Mutational analysis of a nanobody against an Erwinia DUF4054 domain-containing protein

The site on this Erwinia DUF4054 domain-containing protein consists largely of loops that mix hydrophobic residues with acidic ones. A binder must cover the nonpolar surface without stranding charged groups away from water or a partner. All structures and binding changes here are computed, not measured.

Target: MSNLLNINAEEIITLFRKHFPDLPENMESSVSAILVTEPPQEVNAEVTLSGQGEGHLVHCQIIEGYSNICTGKAAPPIFPLQLASTGTLSSADYALLFRETAHFYLAASLALTGILFYNAEKQQLLGIYTGSAIASDDSVSFVLAGGWHSKTLD

Starting nanobody: QVQLVESGGGLVQAGGSLRLSCAASGRTSSIDKIGWFRQAPGKERDIVAAINLDTGRIYYADSVKGRFTISRDNAKNTVYLQMNSLKPEDTAVYYCNAYYYSRGDAAWLYSWGQGTQVTVSS

A model of the two together, with the target as the first chain:
Amino acid sequence: MSNLLNINAEEIITLFRKHFPDLPENMESSVSAILVTEPPQEVNAEVTLSGQGEGHLVHCQIIEGYSNICTGKAAPPIFPLQLASTGTLSSADYALLFRETAHFYLAASLALTGILFYNAEKQQLLGIYTGSAIASDDSVSFVLAGGWHSKTLD
Amino acid sequence: QVQLVESGGGLVQAGGSLRLSCAASGRTSSIDKIGWFRQAPGKERDIVAAINLDTGRIYYADSVKGRFTISRDNAKNTVYLQMNSLKPEDTAVYYCNAYYYSRGDAAWLYSWGQGTQVTVSS
Repeated sequence: MSNLLNINAEEIITLFRKHFPDLPENMESSVSAILVTEPPQEVNAEVTLSGQGEGHLVHCQIIEGYSNICTGKAAPPIFPLQLASTGTLSSADYALLFRETAHFYLAASLALTGILFYNAEKQQLLGIYTGSAIASDDSVSFVLAGGWHSKTLD
Repeated sequence: QVQLVESGGGLVQAGGSLRLSCAASGRTSSIDKIGWFRQAPGKERDIVAAINLDTGRIYYADSVKGRFTISRDNAKNTVYLQMNSLKPEDTAVYYCNAYYYSRGDAAWLYSWGQGTQVTVSS
């Protein structure tokens, strides 16, 4: 029997191809490769939306093993949006993820929240967030520019 | 690559009704959500109602619940706002707004209509 990663991979692929038809042709195989890596490489993370006026920001904060946070600017939502999700961040290479992320794609449904992290060329999938559904919205899709940094600034 | 034109505004007595239309043109199959917003003089633009065209989910601001109804006609690419039991406080310019995917920009973008005036006299 496939583990939970295979089930989550199909859900992520379906959600993202629907909302982002222009993602690379290799998106599906790249998602599968990251999520079925053995042993699984994943850390706990949280995703939140913060902001006021036109300054809405999506944050993906790692909560174990690393102090890194990824931030990107989101378009202001039409529906009132309260995005708070807990889940896991999977990557084959966290150092590469932290160094080279330049774009990321967020999609959320009533079932789950996902983020695909890409390099500047939008050709290499560097990491995947999978987490709980958002509490107060219908469906959400953002294309974001941004990268990772350490919260420890001292 | 999505254009929106509002119509149906006008002058109406308190307690009356109006139906606003938001006609979409261009690449309308790429539209995810349409919302109605209103702006009274000296105030910021506030959400009134919204519809997710993929799921059919609908939102209403508390101030209009039970009085306003948002609906769609897919054949005409038009979203409507039926406004009943109108109050002087509903006086504003009403705008529709679409959130859509632009393949040319590889991005999700907003398009706004130019607005239609609604005036409710007491």

Numbering is sequential along each chain rather than by an antibody scheme. All mutations are in the binder, and each mutant is made from and compared with the best design so far. This is initially the starting nanobody, which has no reliably placed complex.

(1) Alanine 50 to proline, aspartate 54 to glycine and threonine 55 to tyrosine, all in CDR2, are predicted to be unfavorable for binding. The binding orientation remains uncertain, so contacts cannot explain the loss. The mutant is discarded.

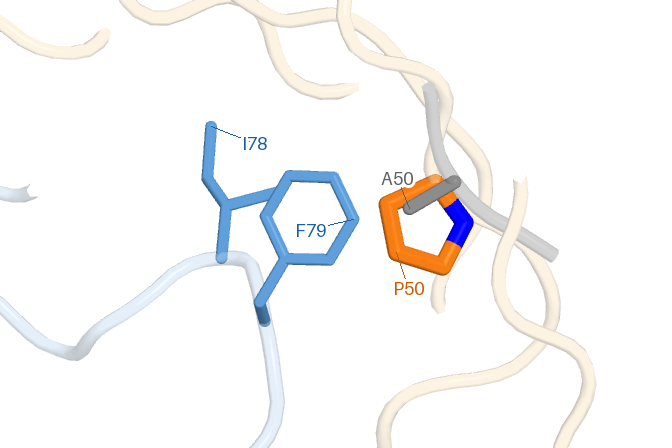
Alanine 50 to proline with target Ile78 and Phe79; close-ups show old side chains gray, new ones orange and target residues blue. Here and below, any dashes link polar atoms that lie close in one sampled model; some don't hold up in repeat predictions, and the text doesn't count them.

(2) With tyrosine 99 to leucine in CDR3, the binder is expected to track the starting design closely. Leu99 only grazes target Ile78, apparently too little hydrophobic contact to matter. Tyrosine stays.

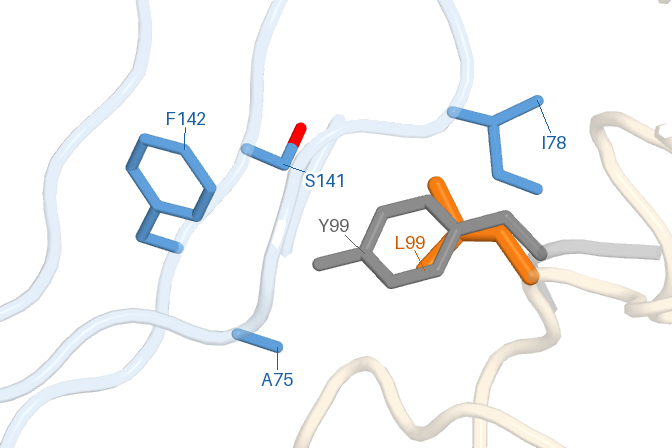
Tyrosine 99 to leucine with target Ala75, Ile78, Ser141 and Phe142.

(3) With aspartate 32 to asparagine in CDR1, the mutant likely ranks alongside the starting design in predicted binding. The mutation removes a negative charge, but Asn32 makes no persistent target contact. It is not retained.

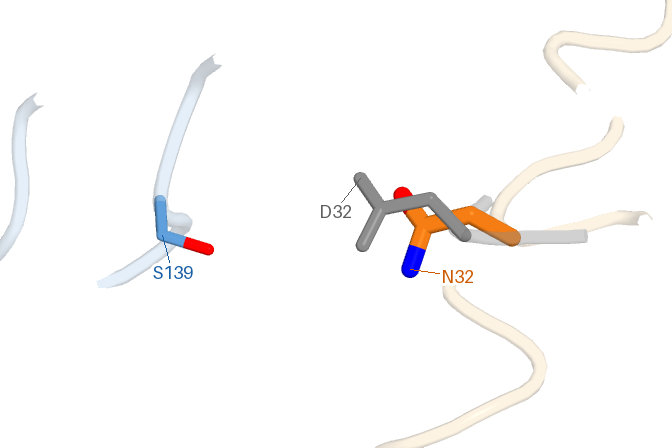
Aspartate 32 to asparagine with target Ser139.

(4) For glycine 35 to threonine in CDR1, with threonine 55 to serine and isoleucine 58 to leucine in CDR2, the computed outcome is a loss. No dependable complex emerges to show why, and the set is dropped.

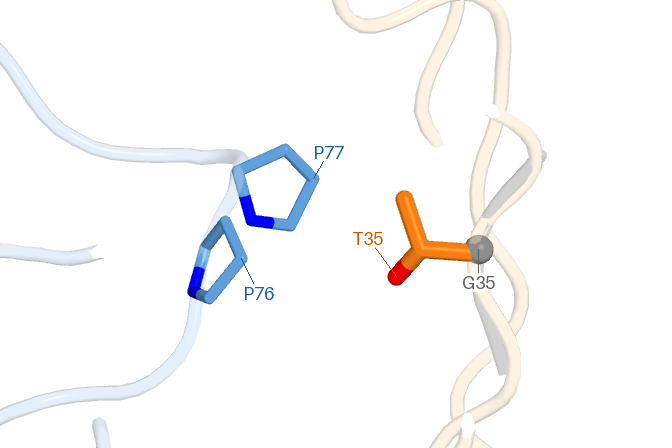
Glycine 35 to threonine with target Pro76 and Pro77, the old binder overlaid on the new pose.

(5) Glycine 35 to leucine, alanine 50 to isoleucine, tyrosine 99 to glycine and tyrosine 101 to isoleucine are together unfavorable for predicted binding. They add bulk in CDR1 and CDR2 and strip two rings from CDR3, but the docking is too uncertain to identify a cause. None is kept.

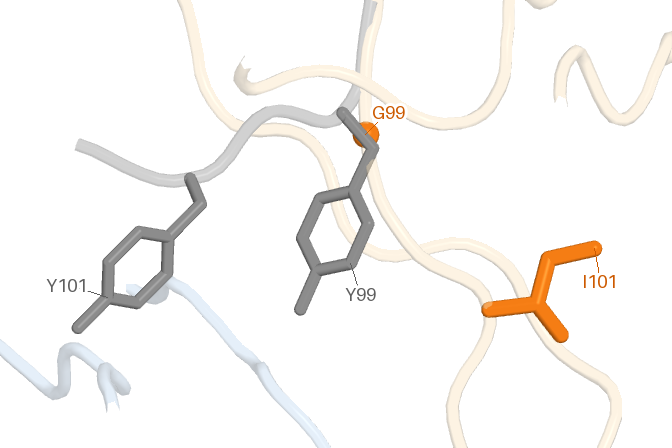
Tyrosine 101 to isoleucine and tyrosine 99 to glycine, the old binder overlaid on the new pose, with no target residue close enough to draw.

(6) As long as it carries tyrosine 101 to tryptophan, arginine 103 to lysine, alanine 107 to tryptophan and tyrosine 110 to phenylalanine, the binder is expected to underperform the starting design. The extra aromatic surface in CDR3 yields no settled interface to interpret, and the mutant is set aside.

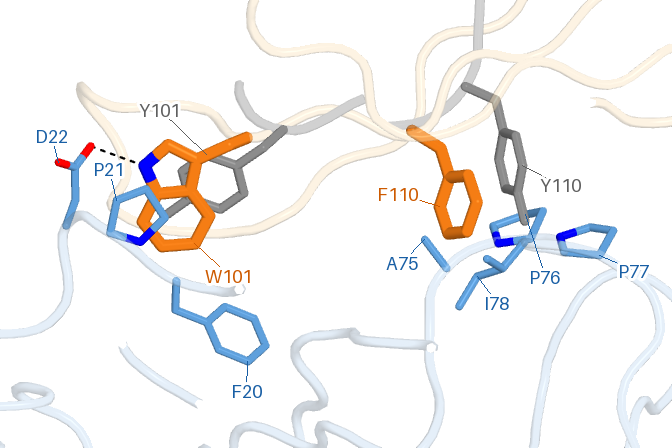
Tyrosine 101 to tryptophan and tyrosine 110 to phenylalanine with target Phe20 to Asp22 and Ala75 to Ile78.

(7) With arginine 57 to lysine, tyrosine 101 to phenylalanine, tryptophan 108 to phenylalanine and tyrosine 110 to leucine, predicted binding likely falls below that of the starting design. The three CDR3 mutations each remove a hydrogen-bond donor, though no trustworthy contacts link this to the result. The starting design stands.

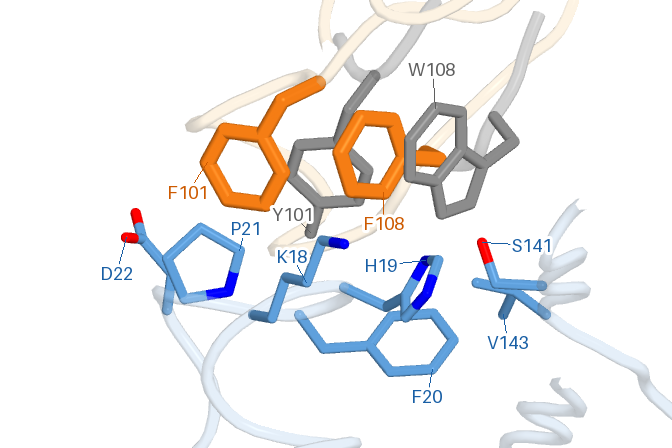
Tryptophan 108 and tyrosine 101 to phenylalanine with target Lys18 to Asp22, Ser141 and Val143.

(8) The modelled outcome of alanine 50 to glycine, tyrosine 99 to arginine and alanine 106 to tyrosine is an improvement. A defined complex appears. Arg99 hydrogen-bonds to the backbone and side chain of target Ser141, Tyr106 packs against target Asp22 and Tyr105, and Gly50 lightly touches target Ile78 and Phe79. The new CDR3 contacts plausibly anchor the loop, although no mutation is isolated. This becomes the best design so far.

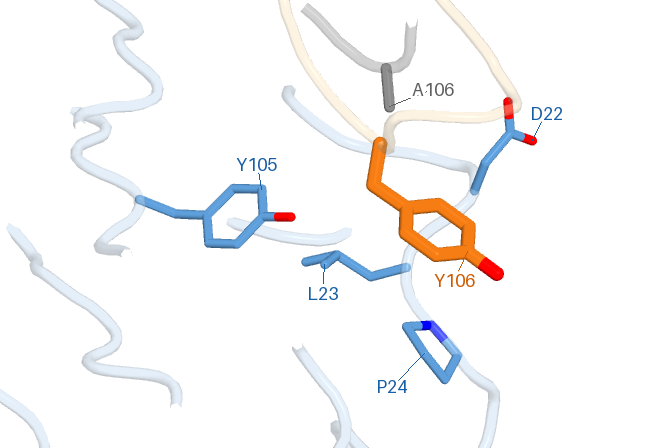
Alanine 106 to tyrosine with target Asp22, Leu23, Pro24 and Tyr105.

(9) Arginine 99 to threonine and arginine 103 to serine are predicted to be unfavorable for binding. Previously, Arg99 bonded to target Ser141 and Arg103 lay against target Asp22; now the binder cannot be placed reliably. Short, neutral side chains may lack the reach and charge that suit this acidic site. Both arginines stay.

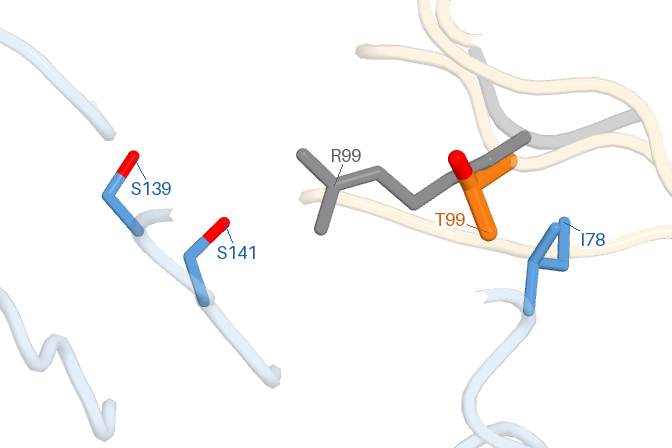
Arginine 99 to threonine with target Ile78, Ser139 and Ser141.

(10) Given isoleucine 51 to proline, isoleucine 58 to glutamate, tyrosine 59 to isoleucine and aspartate 105 to glycine, the binder is expected to underperform the best design so far by a wide margin. Both isoleucines had brushed target Phe79, Tyr59 had covered target Phe79 and Pro80, and binder Asp105 had made a backbone hydrogen bond to target Lys122. The defined pose disappears, perhaps because CDR2 loses its hydrophobic face or proline distorts its strand. The set is rejected.

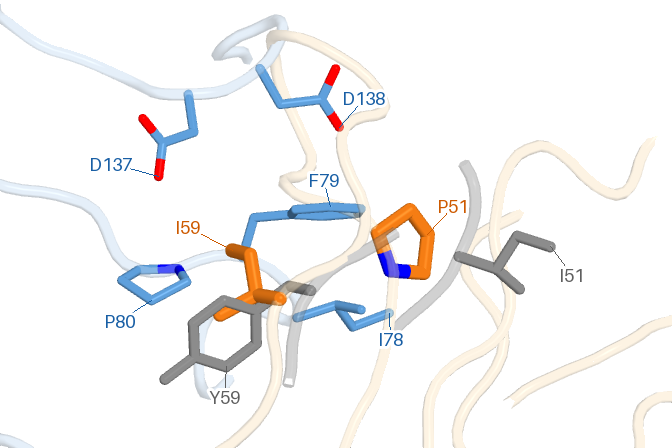
Tyrosine 59 to isoleucine and isoleucine 51 to proline, overlaid on the earlier pose, with target Ile78 to Pro80, Asp137 and Asp138.

(11) With glycine 50 to proline and alanine 107 to glycine, the mutant likely ranks above the best design so far in predicted binding. Pro50 packs against target Ile78 and Phe79, which glycine hardly reached, while Gly107 gives up close contact with target Val143. Framework Ile47 shifts from target Ile78 to Phe79 and Pro80, and binder Asn97 meets Ile78. The compact ring probably fills a hydrophobic gap, although proline did not rescue mutant 1 in a different background. Both mutations are carried forward.

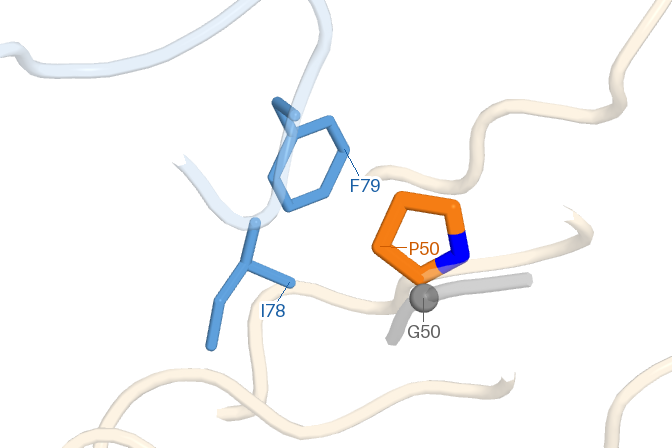
Glycine 50 to proline with target Ile78 and Phe79.

(12) For leucine 53 to phenylalanine in CDR2, the computed outcome is an improvement. Neither side chain contacts the target consistently, and the only gain is framework Glu44 against target Gly53, so the contacts offer little explanation. Phe53 is retained.

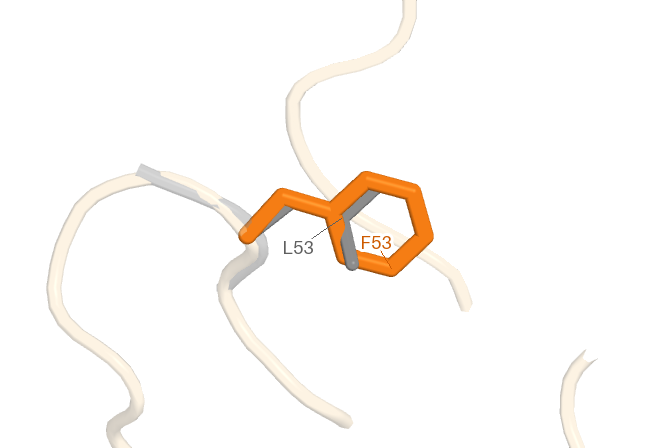
Leucine 53 to phenylalanine, with no target residue close enough to draw.

(13) Isoleucine 34 to valine, proline 50 to alanine, arginine 99 to tyrosine and tyrosine 106 to glutamate are unfavorable for modelled binding. Position 34 still just touches target Ile78, but Ala50 loses it. Tyr99 keeps only the backbone bond to target Ser141. Glu106 loses target Tyr105 and Lys122 and sits against target Asp22, where like charges may repel. Framework Arg45 also loses its salt bridge to target Glu54. The mutant is discarded.

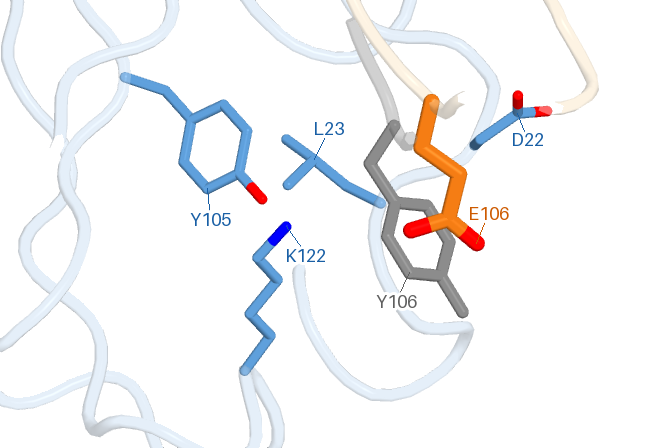
Tyrosine 106 to glutamate with target Asp22, Leu23, Tyr105 and Lys122.

(14) With aspartate 32 to asparagine, glycine 104 to alanine, tyrosine 106 to asparagine and leucine 109 to proline, the binder is expected to outbind the best design so far. Only position 106 contacts the target steadily. Its neutral amide trades packing on target Tyr105 and Lys122 for a hydrogen bond to the backbone of target Asp22, plausibly a better match. Binder Ile47 and Arg99 gain target Ile78, and Tyr110 bonds to target Glu54 as the Arg45 salt bridge disappears. Credit cannot be apportioned, and all four mutations are kept.

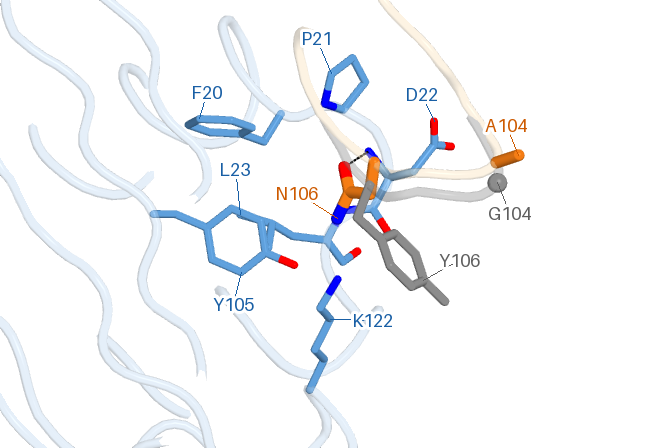
Tyrosine 106 to asparagine and glycine 104 to alanine with target Phe20 to Leu23, Tyr105 and Lys122.

(15) With proline 50 to arginine, predicted binding likely ranks far below that of the best design so far. Packing on target Ile78 and Phe79 gives way to an unresolved complex. This single mutation suggests that the hydrophobic contact cannot accommodate a long, charged side chain. Proline stays.

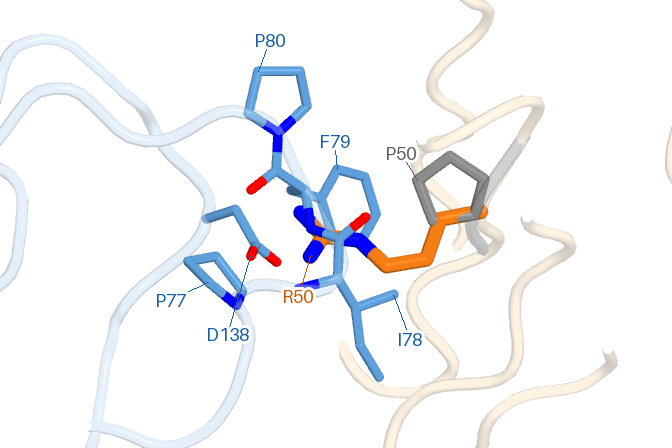
Proline 50 to arginine, overlaid on the earlier pose, with target Pro77 to Pro80 and Asp138.

(16) The computed outcome of tyrosine 59 to histidine and tryptophan 108 to phenylalanine is a large loss. His59 still lies against target Phe79 and Pro80. Phe108, however, loses tryptophan's packing on target Phe20 and Ser141 and its hydrogen bond to the backbone of target His19. The missing indole is the likelier cause, though it is not tested alone. Neither mutation is kept.

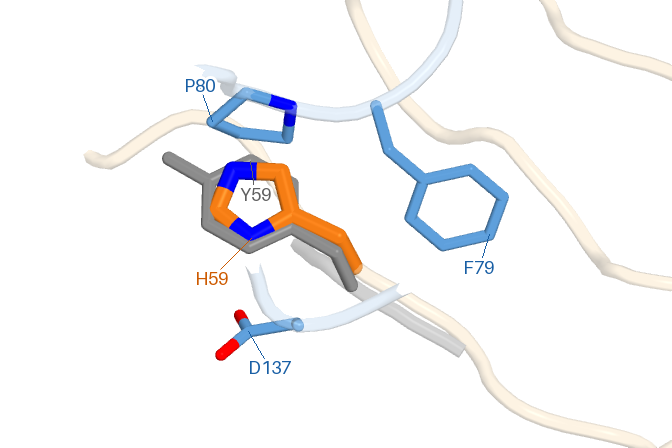
Tyrosine 59 to histidine with target Phe79, Pro80 and Asp137.

(17) Tyrosine 59 to phenylalanine, arginine 99 to tyrosine and glycine 107 to alanine are predicted to be strongly unfavorable for binding. Phe59 and Tyr99 preserve their predecessors' contacts, and Ala107 packs more closely on target Val143. Elsewhere, binder Arg103 leaves target Asp22, and Tyr110 and Trp112 lose their hydrogen bonds to target Glu54. CDR3 may have shifted, but the local contacts do not explain why. The mutant is rejected.

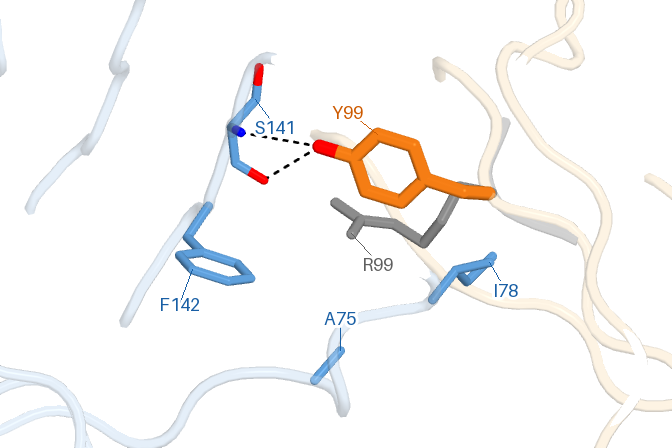
Arginine 99 to tyrosine with target Ala75, Ile78, Ser141 and Phe142.

Mutant 14 is the best design overall, with a confidently modelled interface and far better predicted binding than the start. It carries Asn32, Pro50, Phe53, Arg99, Ala104, Asn106, Gly107 and Pro109.

Final nanobody: QVQLVESGGGLVQAGGSLRLSCAASGRTSSINKIGWFRQAPGKERDIVAPINFDTGRIYYADSVKGRFTISRDNAKNTVYLQMNSLKPEDTAVYYCNARYYSRADNGWPYSWGQGTQVTVSS

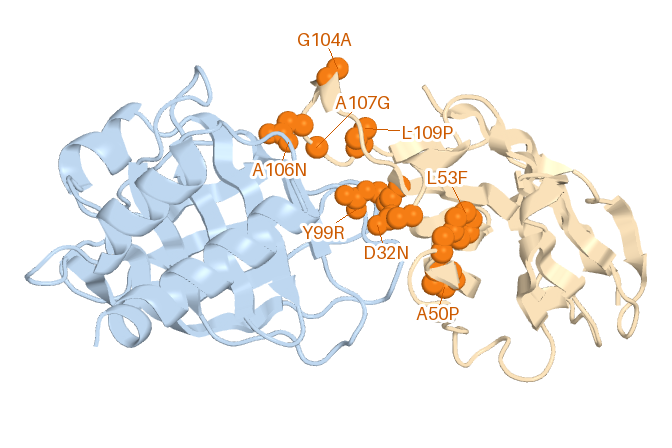
The final complex, target pale blue and binder pale orange, with side chains that differ from the start as orange spheres.

The predictions favor close packing around target Ile78, Phe79 and Pro80, supplied by compact Pro50, aromatic Tyr59 and framework Phe37 and Ile47. Around this center, they favor cations and hydrogen-bond donors facing the target's acids: Lys33 and Asn52 at Asp138, Arg57 at Asp137, Tyr101 and Arg103 at Asp22, and Tyr110 and Trp112 at Glu54. Binder Arg99, Asn106 and Trp108 add hydrogen bonds to the target backbone at Ser141, Asp22 and His19, respectively.

The clearest thing to avoid is arginine at binder position 50. On weaker evidence from combined mutations, the predictions also disfavor an acid at 106, shortening the arginines at 99 and 103, and replacing Tyr59 or Trp108.